# Tracing a Nanobody Interface on an Oceanobacillus Hydrolase

The target is a hydrolase from Oceanobacillus, or possibly one domain of it: MTEKNHYFVVVKEREIREIPVDDNEEEFEIIADDSELSAMRELFLNMKDHANTATSFIIKDPFDDRRADREREAYERNLQKVYRKIYELGTNGTKAKIRETGIIK

The starting binder is a nanobody (VHH): QVQLVESGGGLVQAGGSLRLSCAASGSFLFIIAMGWYRQAPGKQRELVAAISNDGITEYADSVKGRFTISRDNAKNTVYLQMNSLKPGDTAVYYCNLKAFVDLKFKDYWGQGTQVTVSS

Modelled complex:
């Protein structure tokens, strides 16, 4: 039997909380089993690995550069994957919040 | 709207110090990086120092050891401590914010603040 639990995702910090924290960070409540939780953690690891490399290129060239543009677009795609997964696993409140912002399609 | 409020520029003698600050406010998803770029007359705008959301710092080689960037996450504010200033540091310093608005990566620039270093 696969048990699902409630978690609170903080995208900015790439953090998944078991208990909500009143710290001004936006939390997205999700309902996930262990497999779904692991999938979310892997998306955050991939995003972090890319960010460690990509951010330096973006910072060093403030004007249009083909490498910096590719890194910006990859950043956008990685972030989109995270929000799509949060939507998929989200409570009705989380789904409504994401839908209201138009962040994903 | 996104706004950047810069302060701290001015005239200083060589060897002196200045501290720049830049506060970001507005409707954005989250900040990726903040920092300063500078432009001297007849030159292109160049990186001085930046700090990412993950705490990664970048400095121009010409300011390493003299300038220190730091941030106050609660205020979305970055600070540039500029020590041992040289006449070659004379430029307009522009605050830059790299942030997501929705799922789009955006660059925002401040109005610029003059730093003049006299010998």
């Amino acid at each position: 039997m696969t048990e699902k639990n409630h978690y609170f995702v903080v995208v900015k910090e790439r953090e998944i909380r078991e208990i909500p924290v009143d710290d001004n960070e936006e939390e997205f409540e999700i309902i996930a089993d262990d497999s779904e939780l692991s999938a979310m953690r892997e998306l955050f690891l991939n995003m972090k690995d890319h960010a460690n490399t990509a951010t330096s290129f973006i910072i060093k060239d403030p004007f249009d550069d083909r490498r910096a543009d590719r890194e910006r677009e990859a950043y956008e795609r990685n972030l989109q994957k995270v929000y799509r997964k949060i939507y998929e696993l989200g409570t009705n409140g989380t789904k409504a919040k994401i839908r209201e912002t138009g962040i994903i399609k | 709207q996104v706004q950047l409020v810069e302060s701290g520029g001015g005239l200083v003698q060589a060897g002196g110090s200045l501290r720049l600050s830049c506060a970001a406010s507005g409707s954005f998803l989250f900040i990726i990086a903040m920092g300063w770029y500078r432009q001297a007359p007849g030159k292109q705008r160049e990186l001085v120092a930046a700090i990412s959301n993950d705490g990664i710092t970048e400095y121009a080689d010409s300011v390493k050891g003299r300038f220190t960037i730091s941030r106050d996450n609660a205020k979305n504010t970055v600070y540039l401590q500029m020590n041992s200033l040289k006449p070659g540091d004379t430029a307009v310093y522009y605050c830059n914010l790299k942030a997501f608005v929705d799922l789009k990566f955006k660059d925002y620039w401040g109005q610029g603040t003059q730093v003049t270093v006299s010998s």

The site is largely helical. Target Ile58, Ile59, Pro62 and Phe63 offer one hydrophobic surface, and Tyr75, Leu79, Tyr83 and Ile103 another, with Arg14, Lys60, Arg72 and Glu76 supplying charge. The binder meets them with its three variable loops (CDR1 to CDR3) and part of its framework. Numbering is sequential along each chain and follows no antibody scheme.

All structures and binding outcomes here are predicted, not measured. Each step edits the baseline, the best design so far, and edits carry forward only when they improve on it.

## Step 1: K104D and F105L

According to the model, K104D with F105L likely diminishes binding. In CDR3, Leu105 keeps the backbone hydrogen bond to target Glu76 but loses the phenylalanine's contact with target Ile58. Asp104 also brings a negative charge near Glu76. Either reduced packing or repulsion could be responsible.

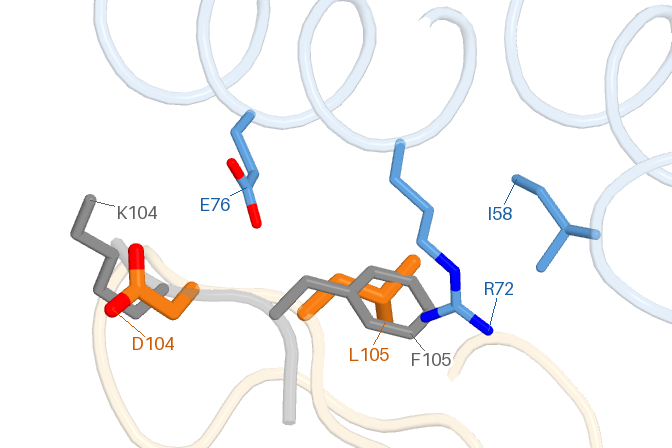
F105L and K104D, with old side chains in gray, new ones in orange, and target Ile58, Arg72 and Glu76 in blue. In every panel, a dashed line is a polar contact in that particular model; the description keeps to bonds found in a majority of the models.

## Step 2: D107N

D107N is predicted to make the nanobody bind far worse. Asp107 in CDR3 only grazes target Arg72, yet its neutral counterpart yields no reliable complex. Lost charge attraction may contribute, but so marginal a contact does not explain the size of the effect.

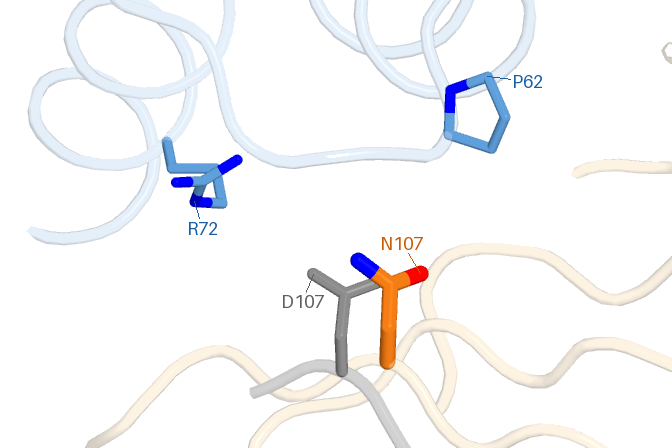
D107N beside target Pro62 and Arg72.

## Step 3: A33L and F105W

The A33L/F105W variant is expected to engage the target far less strongly than the baseline does. Ala33 in CDR1 originally rests on target Ile59, and binder Phe105 on target Ile58, Arg72 and Glu76. With both enlarged, the model cannot place the binder confidently, suggesting that at least one position lacks room.

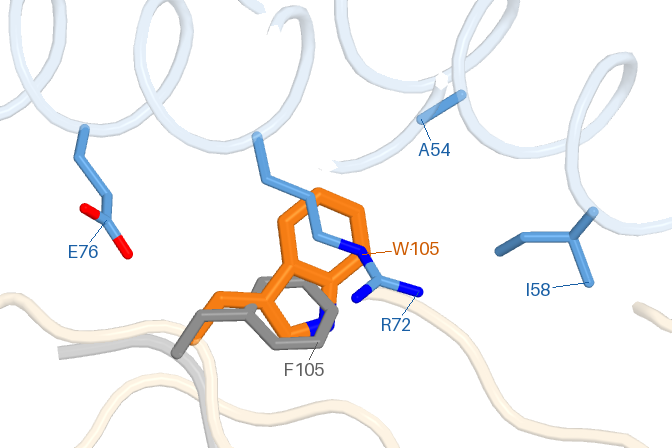
F105W among target Ala54, Ile58, Arg72 and Glu76.

## Step 4: K104R

Predicted binding by the K104R variant resembles that of the baseline. Arginine preserves the positive charge and, like lysine, only brushes target Glu76. The edit is not retained.

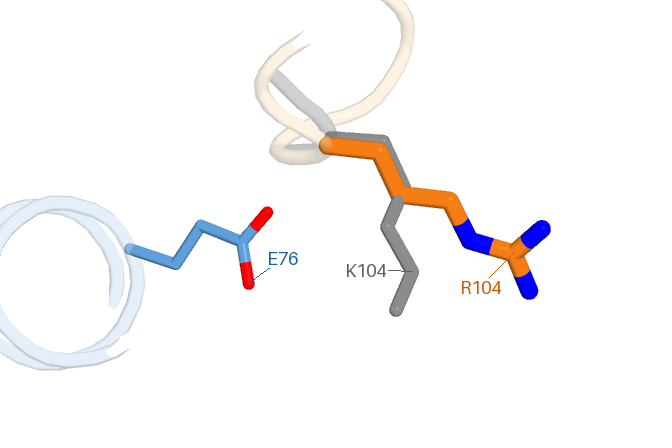
K104R next to target Glu76.

## Step 5: F105G

The F105G variant probably binds far worse, by the model's estimate. Glycine removes the ring lying against target Ile58, Arg72 and Glu76, and no credible docked arrangement remains. Lost packing and a more flexible CDR3 are both plausible causes.

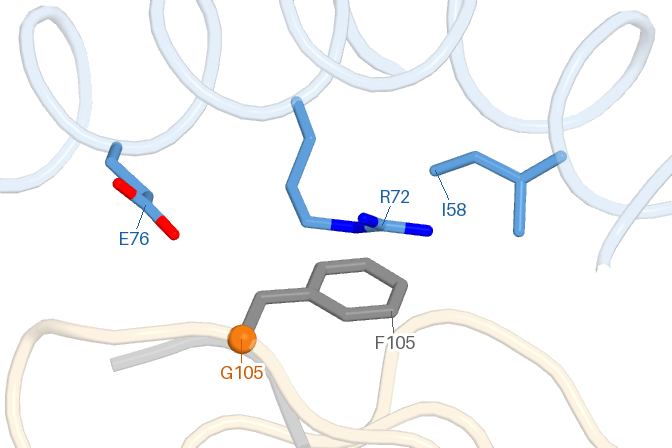
F105G with target Ile58, Arg72 and Glu76.

## Step 6: N53S and K104E

The model indicates that N53S with K104E likely diminishes binding greatly. In the baseline, CDR2 Asn53 lightly contacts target Lys12, as binder Lys104 does target Glu76. The variant has no dependable placement. Repulsion between the new glutamate and Glu76 is possible, but cannot be separated from the effect of N53S.

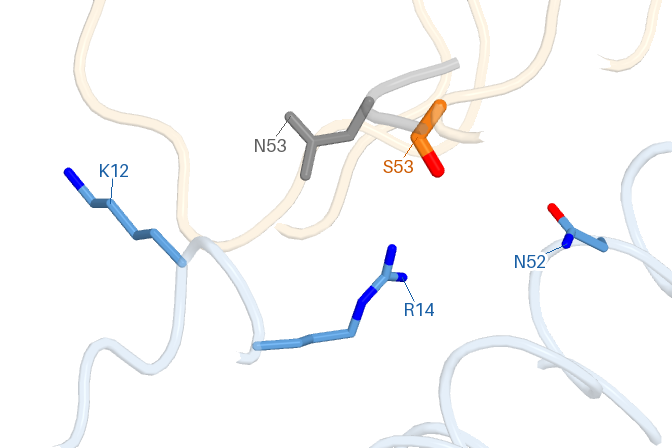
N53S near target Lys12, Arg14 and Asn52.

## Step 7: E58N

E58N makes the nanobody bind worse in the prediction. Glu58 in CDR2 hydrogen-bonds to target Ser56 and forms a salt bridge with target Lys60. The shorter, neutral asparagine touches target Ile59 and Lys60 but makes neither bond, which probably accounts for the decline. Framework contacts from Arg45 to target Phe63 and from Trp109 to target Pro62 also disappear.

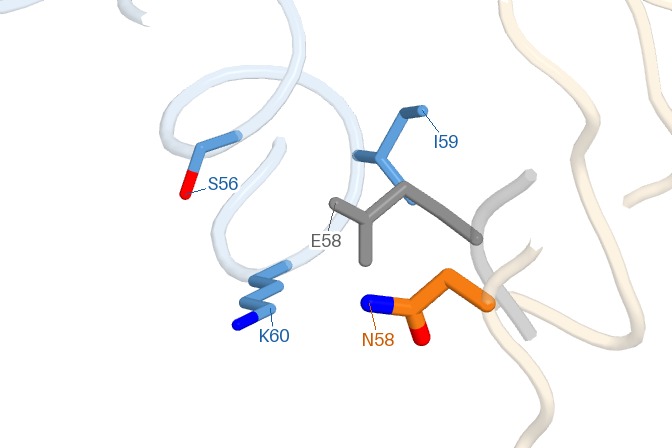
E58N against target Ser56, Ile59 and Lys60.

## Step 8: K98R and K104E

As modelled, the K98R/K104E variant engages the target much less strongly than the baseline does. Lys98 in CDR3 lies against target Ile58 and Ile59, near the like-charged Arg72, where a bulkier arginine might fit poorly. The variant cannot be positioned reliably. Acid at binder position 104 again accompanies a decline, though always alongside another edit.

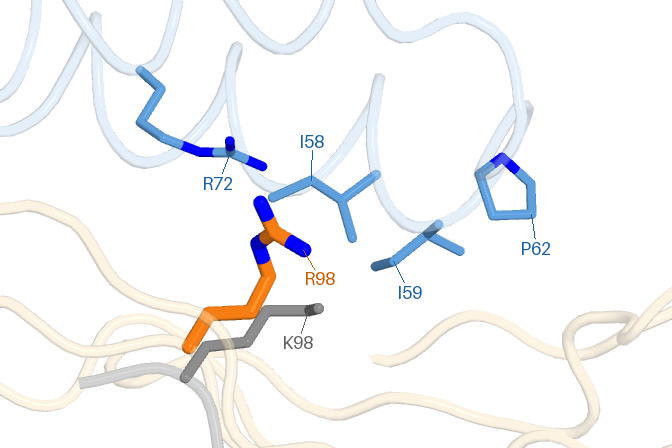
K98R with target Ile58, Ile59, Pro62 and Arg72.

## Step 9: S52R and L103Y

The S52R/L103Y variant is predicted to bind about as well as the baseline. In CDR2, Ser52 hardly reaches target Thr55, whereas Arg52 lies against target Thr55 and Ile59 and hydrogen-bonds to the backbone of target Asn52. In CDR3, Tyr103 trades target Leu79 and Gln80 for Thr101. Binder Lys104 gains a salt bridge to target Glu76, while those to target Arg14 and Lys60 vanish. Gains and losses appear to cancel, and neither edit is kept.

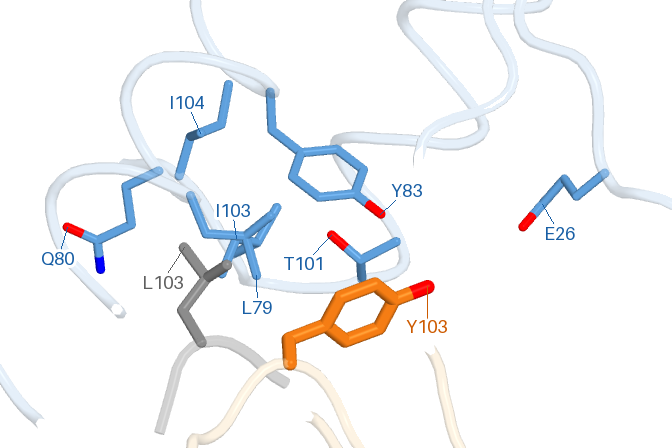
L103Y among target Leu79, Gln80, Tyr83, Thr101 and Ile103.

## Step 10: L29F and I56Y

By the model's account, L29F with I56Y likely weakens binding. Phe29 in CDR1 preserves contact with target Tyr83, and Tyr56 in CDR2 replaces a marginal contact with a hydrogen bond to target Ser56. However, binder Leu103 loses target Tyr83, and binder Trp109 loses target Pro62. The added bulk may disturb packing elsewhere.

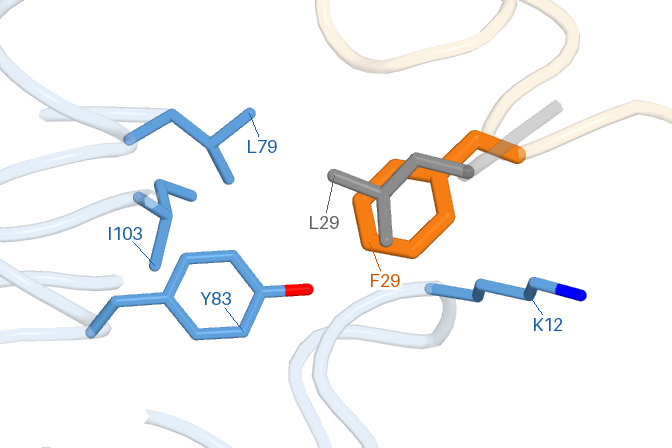
L29F near target Lys12, Leu79, Tyr83 and Ile103.

## Step 11: D102S and K104R

Together, D102S and K104R are predicted to make the nanobody bind better. Arg104 turns a glancing contact with target Glu76 into a salt bridge. Binder position 102 stays peripheral, skimming target Ile103 instead of Thr101. Since K104R alone is neutral, the gain seems to need D102S, by itself or in combination; removing a nearby acid may free the arginine to face Glu76. Both edits enter the baseline.

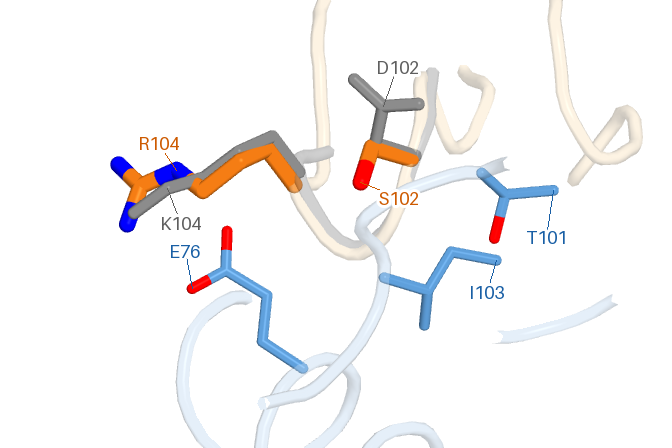
K104R and D102S with target Glu76, Thr101 and Ile103.

## Step 12: L29M and F30I

The L29M/F30I variant is computed to engage the target far less strongly than the new baseline does. In CDR1, Met29 leaves target Tyr83 without finding a stable partner, while Ile30 keeps target Lys12 and Leu79 and adds Val11. Binder Phe28 gains contacts, including Tyr83, but framework Tyr37 and Arg45 lose target Pro62 and Phe63. Rearranging CDR1 may therefore unseat the framework.

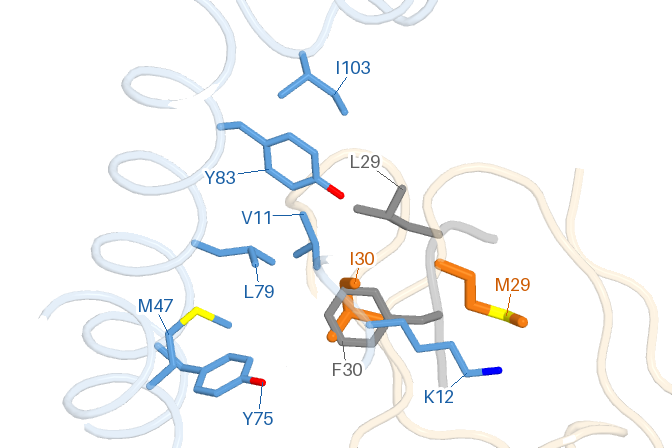
F30I and L29M among target Val11, Lys12, Leu79 and Tyr83.

## Step 13: L103G

Modelled binding by the L103G variant trails that of the baseline. Binder Leu103 nestles against target Leu79, Gln80, Tyr83 and Ile103, whereas glycine scarcely meets the surface. Binder Phe105 also loses packing against target Tyr75 and Glu76. New contacts from binder Phe30 and Asn53 apparently cannot compensate.

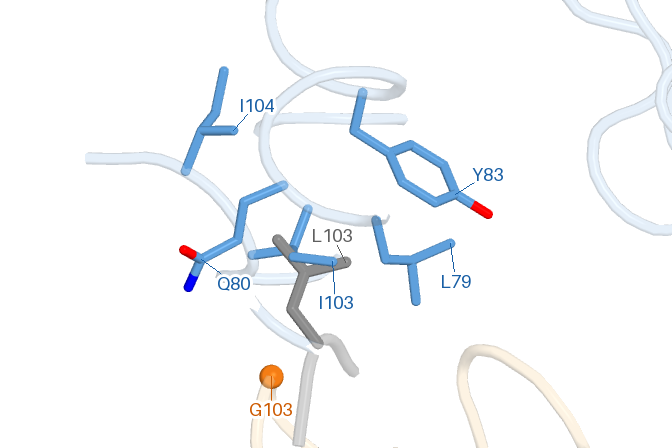
L103G beside target Leu79, Gln80, Tyr83 and Ile103.

## Step 14: D107N

On the present baseline, the D107N variant is expected to bind worse. Faint contacts with target Pro62 and Arg72 give way to an equally faint one with Asp64, and binder Phe105 loses target Tyr75. The penalty is smaller than in step 2, but its recurrence suggests that the charge helps position CDR3.

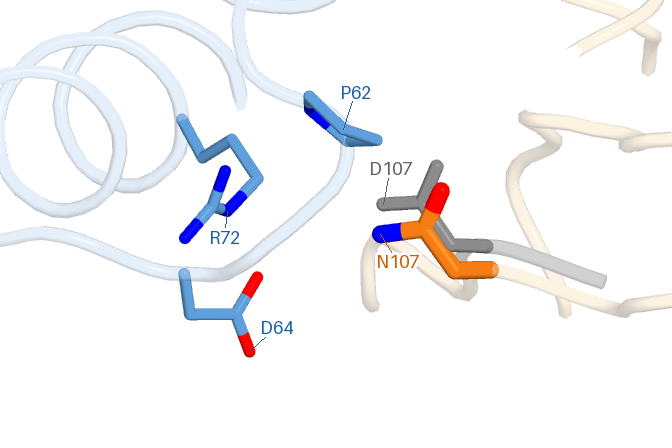
D107N near target Pro62, Asp64 and Arg72.

## Step 15: S52F and R104N

The model suggests that S52F with R104N diminishes binding. Phe52 reaches target Ile59, which serine does not, but binder Ala33 and Glu58 lose their hold on it. Asn104 gives up the salt bridge to target Glu76, and the bridge from binder Asp54 to target Arg14 also breaks. Crowding and lost charge pairing may both contribute.

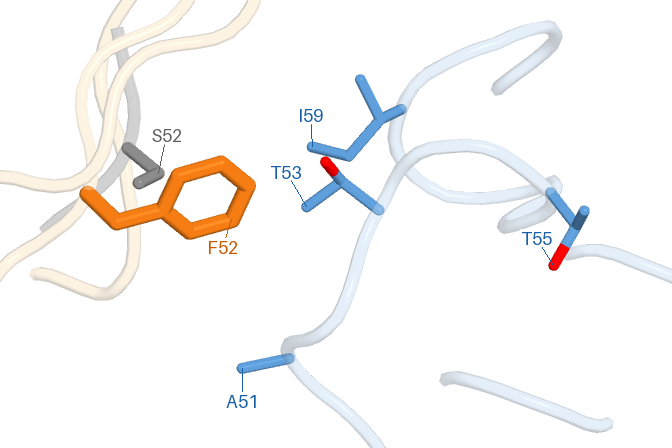
S52F with target Ala51, Thr53, Thr55 and Ile59.

## Step 16: L103I

L103I makes the nanobody bind worse, as computed. Isoleucine retains target Leu79, Gln80 and Ile103 but misses Tyr83. Because the two side chains are isomers, shape appears to matter here as well as hydrophobicity.

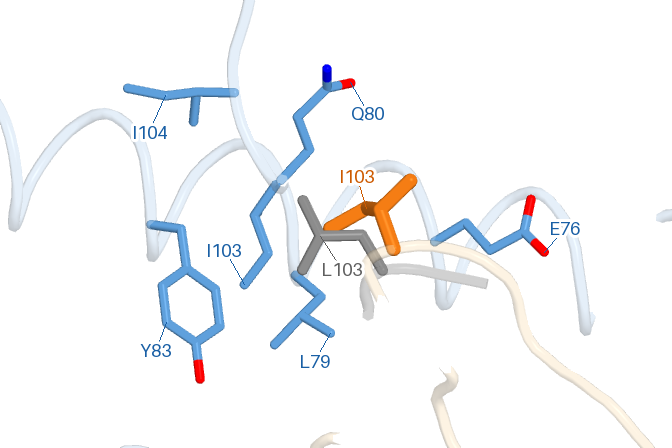
L103I against target Leu79, Gln80, Tyr83 and Ile103.

## Step 17: F100Y

The F100Y variant is predicted to engage the target far less strongly than the baseline does. Phe100 in CDR3 sits against target Tyr75, Glu76 and Leu79, and adding a hydroxyl leaves no trustworthy model of the complex. This surface may offer the hydroxyl neither space nor a suitably placed hydrogen-bond partner.

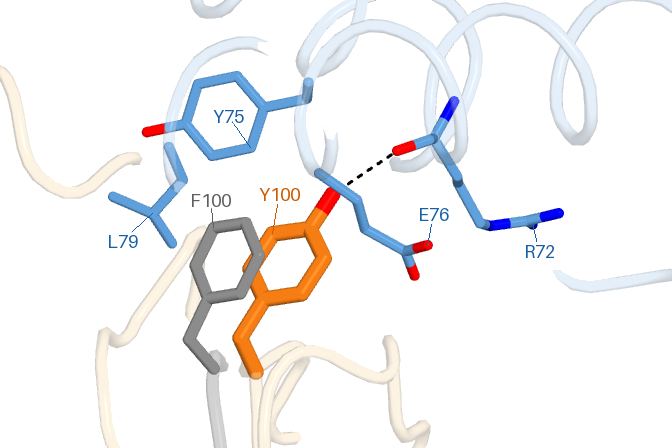
F100Y among target Arg72, Tyr75, Glu76 and Leu79.

## Step 18: F30L and R104G

Expected binding by the F30L/R104G variant falls behind that of the baseline. Leu30 keeps target Leu79 but exchanges Lys12 for Tyr75, and Gly104 cannot form the salt bridge to target Glu76. Despite new hydrogen bonds to Lys12 elsewhere, framework Tyr37 and Arg45 disengage as in step 12. Both variants replace binder Phe30, which implicates it without isolating it.

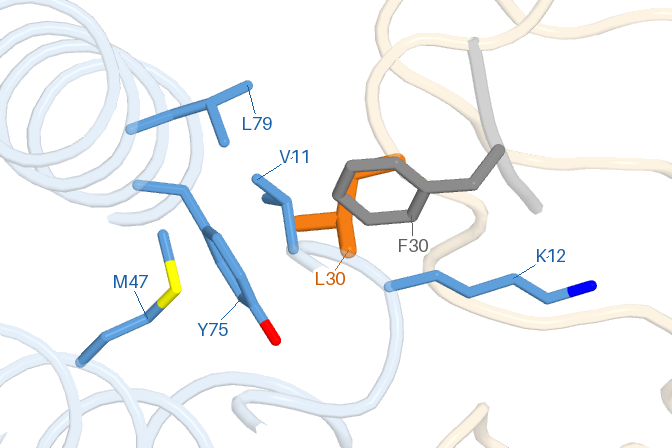
F30L near target Val11, Lys12, Tyr75 and Leu79.

## Step 19: L29G

The L29G variant probably binds better, according to the model. Leucine's contact with target Tyr83 gives way to a hydrogen bond between the backbones of Gly29 and target Thr101, and the binder shifts. Binder Ser27 bonds to the backbone of target Glu100, and binder Phe30 gains target Val11 and Tyr83. Meanwhile, binder Phe100 leaves target Tyr75 and Glu76, and binder Leu103 leaves target Leu79. Glycine's small size and flexibility plausibly allow CDR1 to approach more closely. The edit joins the baseline.

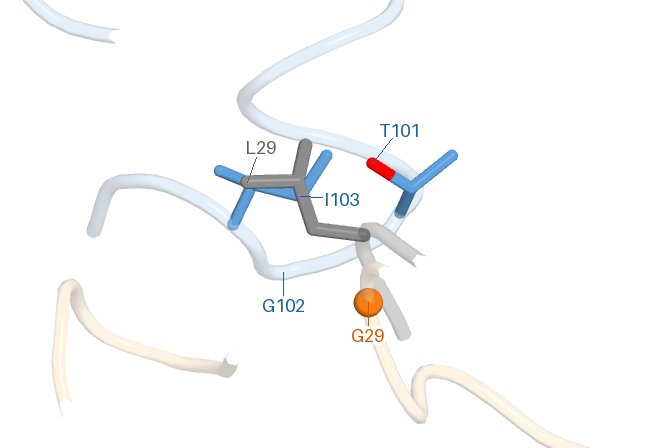
L29G beside target Thr101, Gly102 and Ile103, with the old binder superimposed on the new pose.

## The final design and what the predictions favor

The best design carries L29G, D102S and K104R, and is predicted to bind far better than the starting nanobody: QVQLVESGGGLVQAGGSLRLSCAASGSFGFIIAMGWYRQAPGKQRELVAAISNDGITEYADSVKGRFTISRDNAKNTVYLQMNSLKPGDTAVYYCNLKAFVSLRFKDYWGQGTQVTVSS

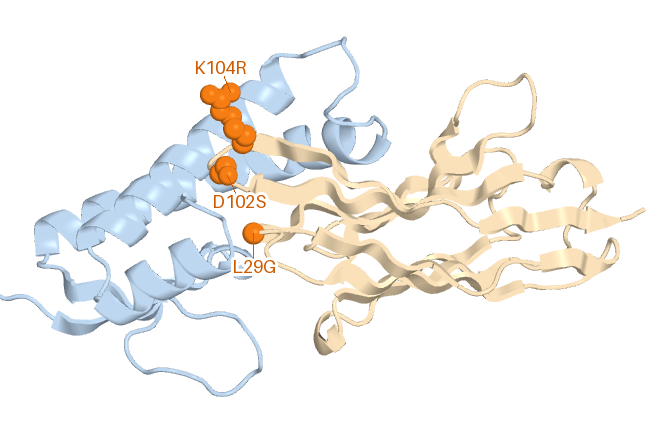
The final complex, with the target in pale blue, the binder in pale orange, and side chains that differ from the start as orange spheres.

Its confidently modelled interface centers on hydrophobic packing. Binder Phe30 and Phe100 share target Leu79, Tyr83 and Ile103, while binder Phe105 spans target Ile58, Phe63, Arg72, Tyr75, Glu76 and Leu79. Binder Leu103 now rests on target Gln80, Arg84 and Ile104. Binder Ala33, Ala50 and Lys98 cover target Ile59, and framework Tyr37 and Trp109 cover target Pro62. Binder Ser27, Gly29, Ser102 and Leu103 hydrogen-bond along the target backbone from Glu100 to Ile103.

The predictions favor a binder with phenylalanine at 100 and 105, probably also at 30, leucine at 103 and glycine at 29. Among its polar residues, they favor Glu58 near target Lys60, Ser102 together with Arg104, and Asp107, which finally bonds to the backbone of target Phe63 and Asp64.

They disfavor asparagine at binder position 58 or 107, tyrosine at 100, glycine at 103 or 105, and isoleucine at 103. An acid at 104 and extra bulk at 29, 33, 98 or 105 also look unfavorable, although that evidence comes only from paired edits. Apart from Gly29, these preferences derive from designs preceding the shift in pose, and may differ in the final arrangement.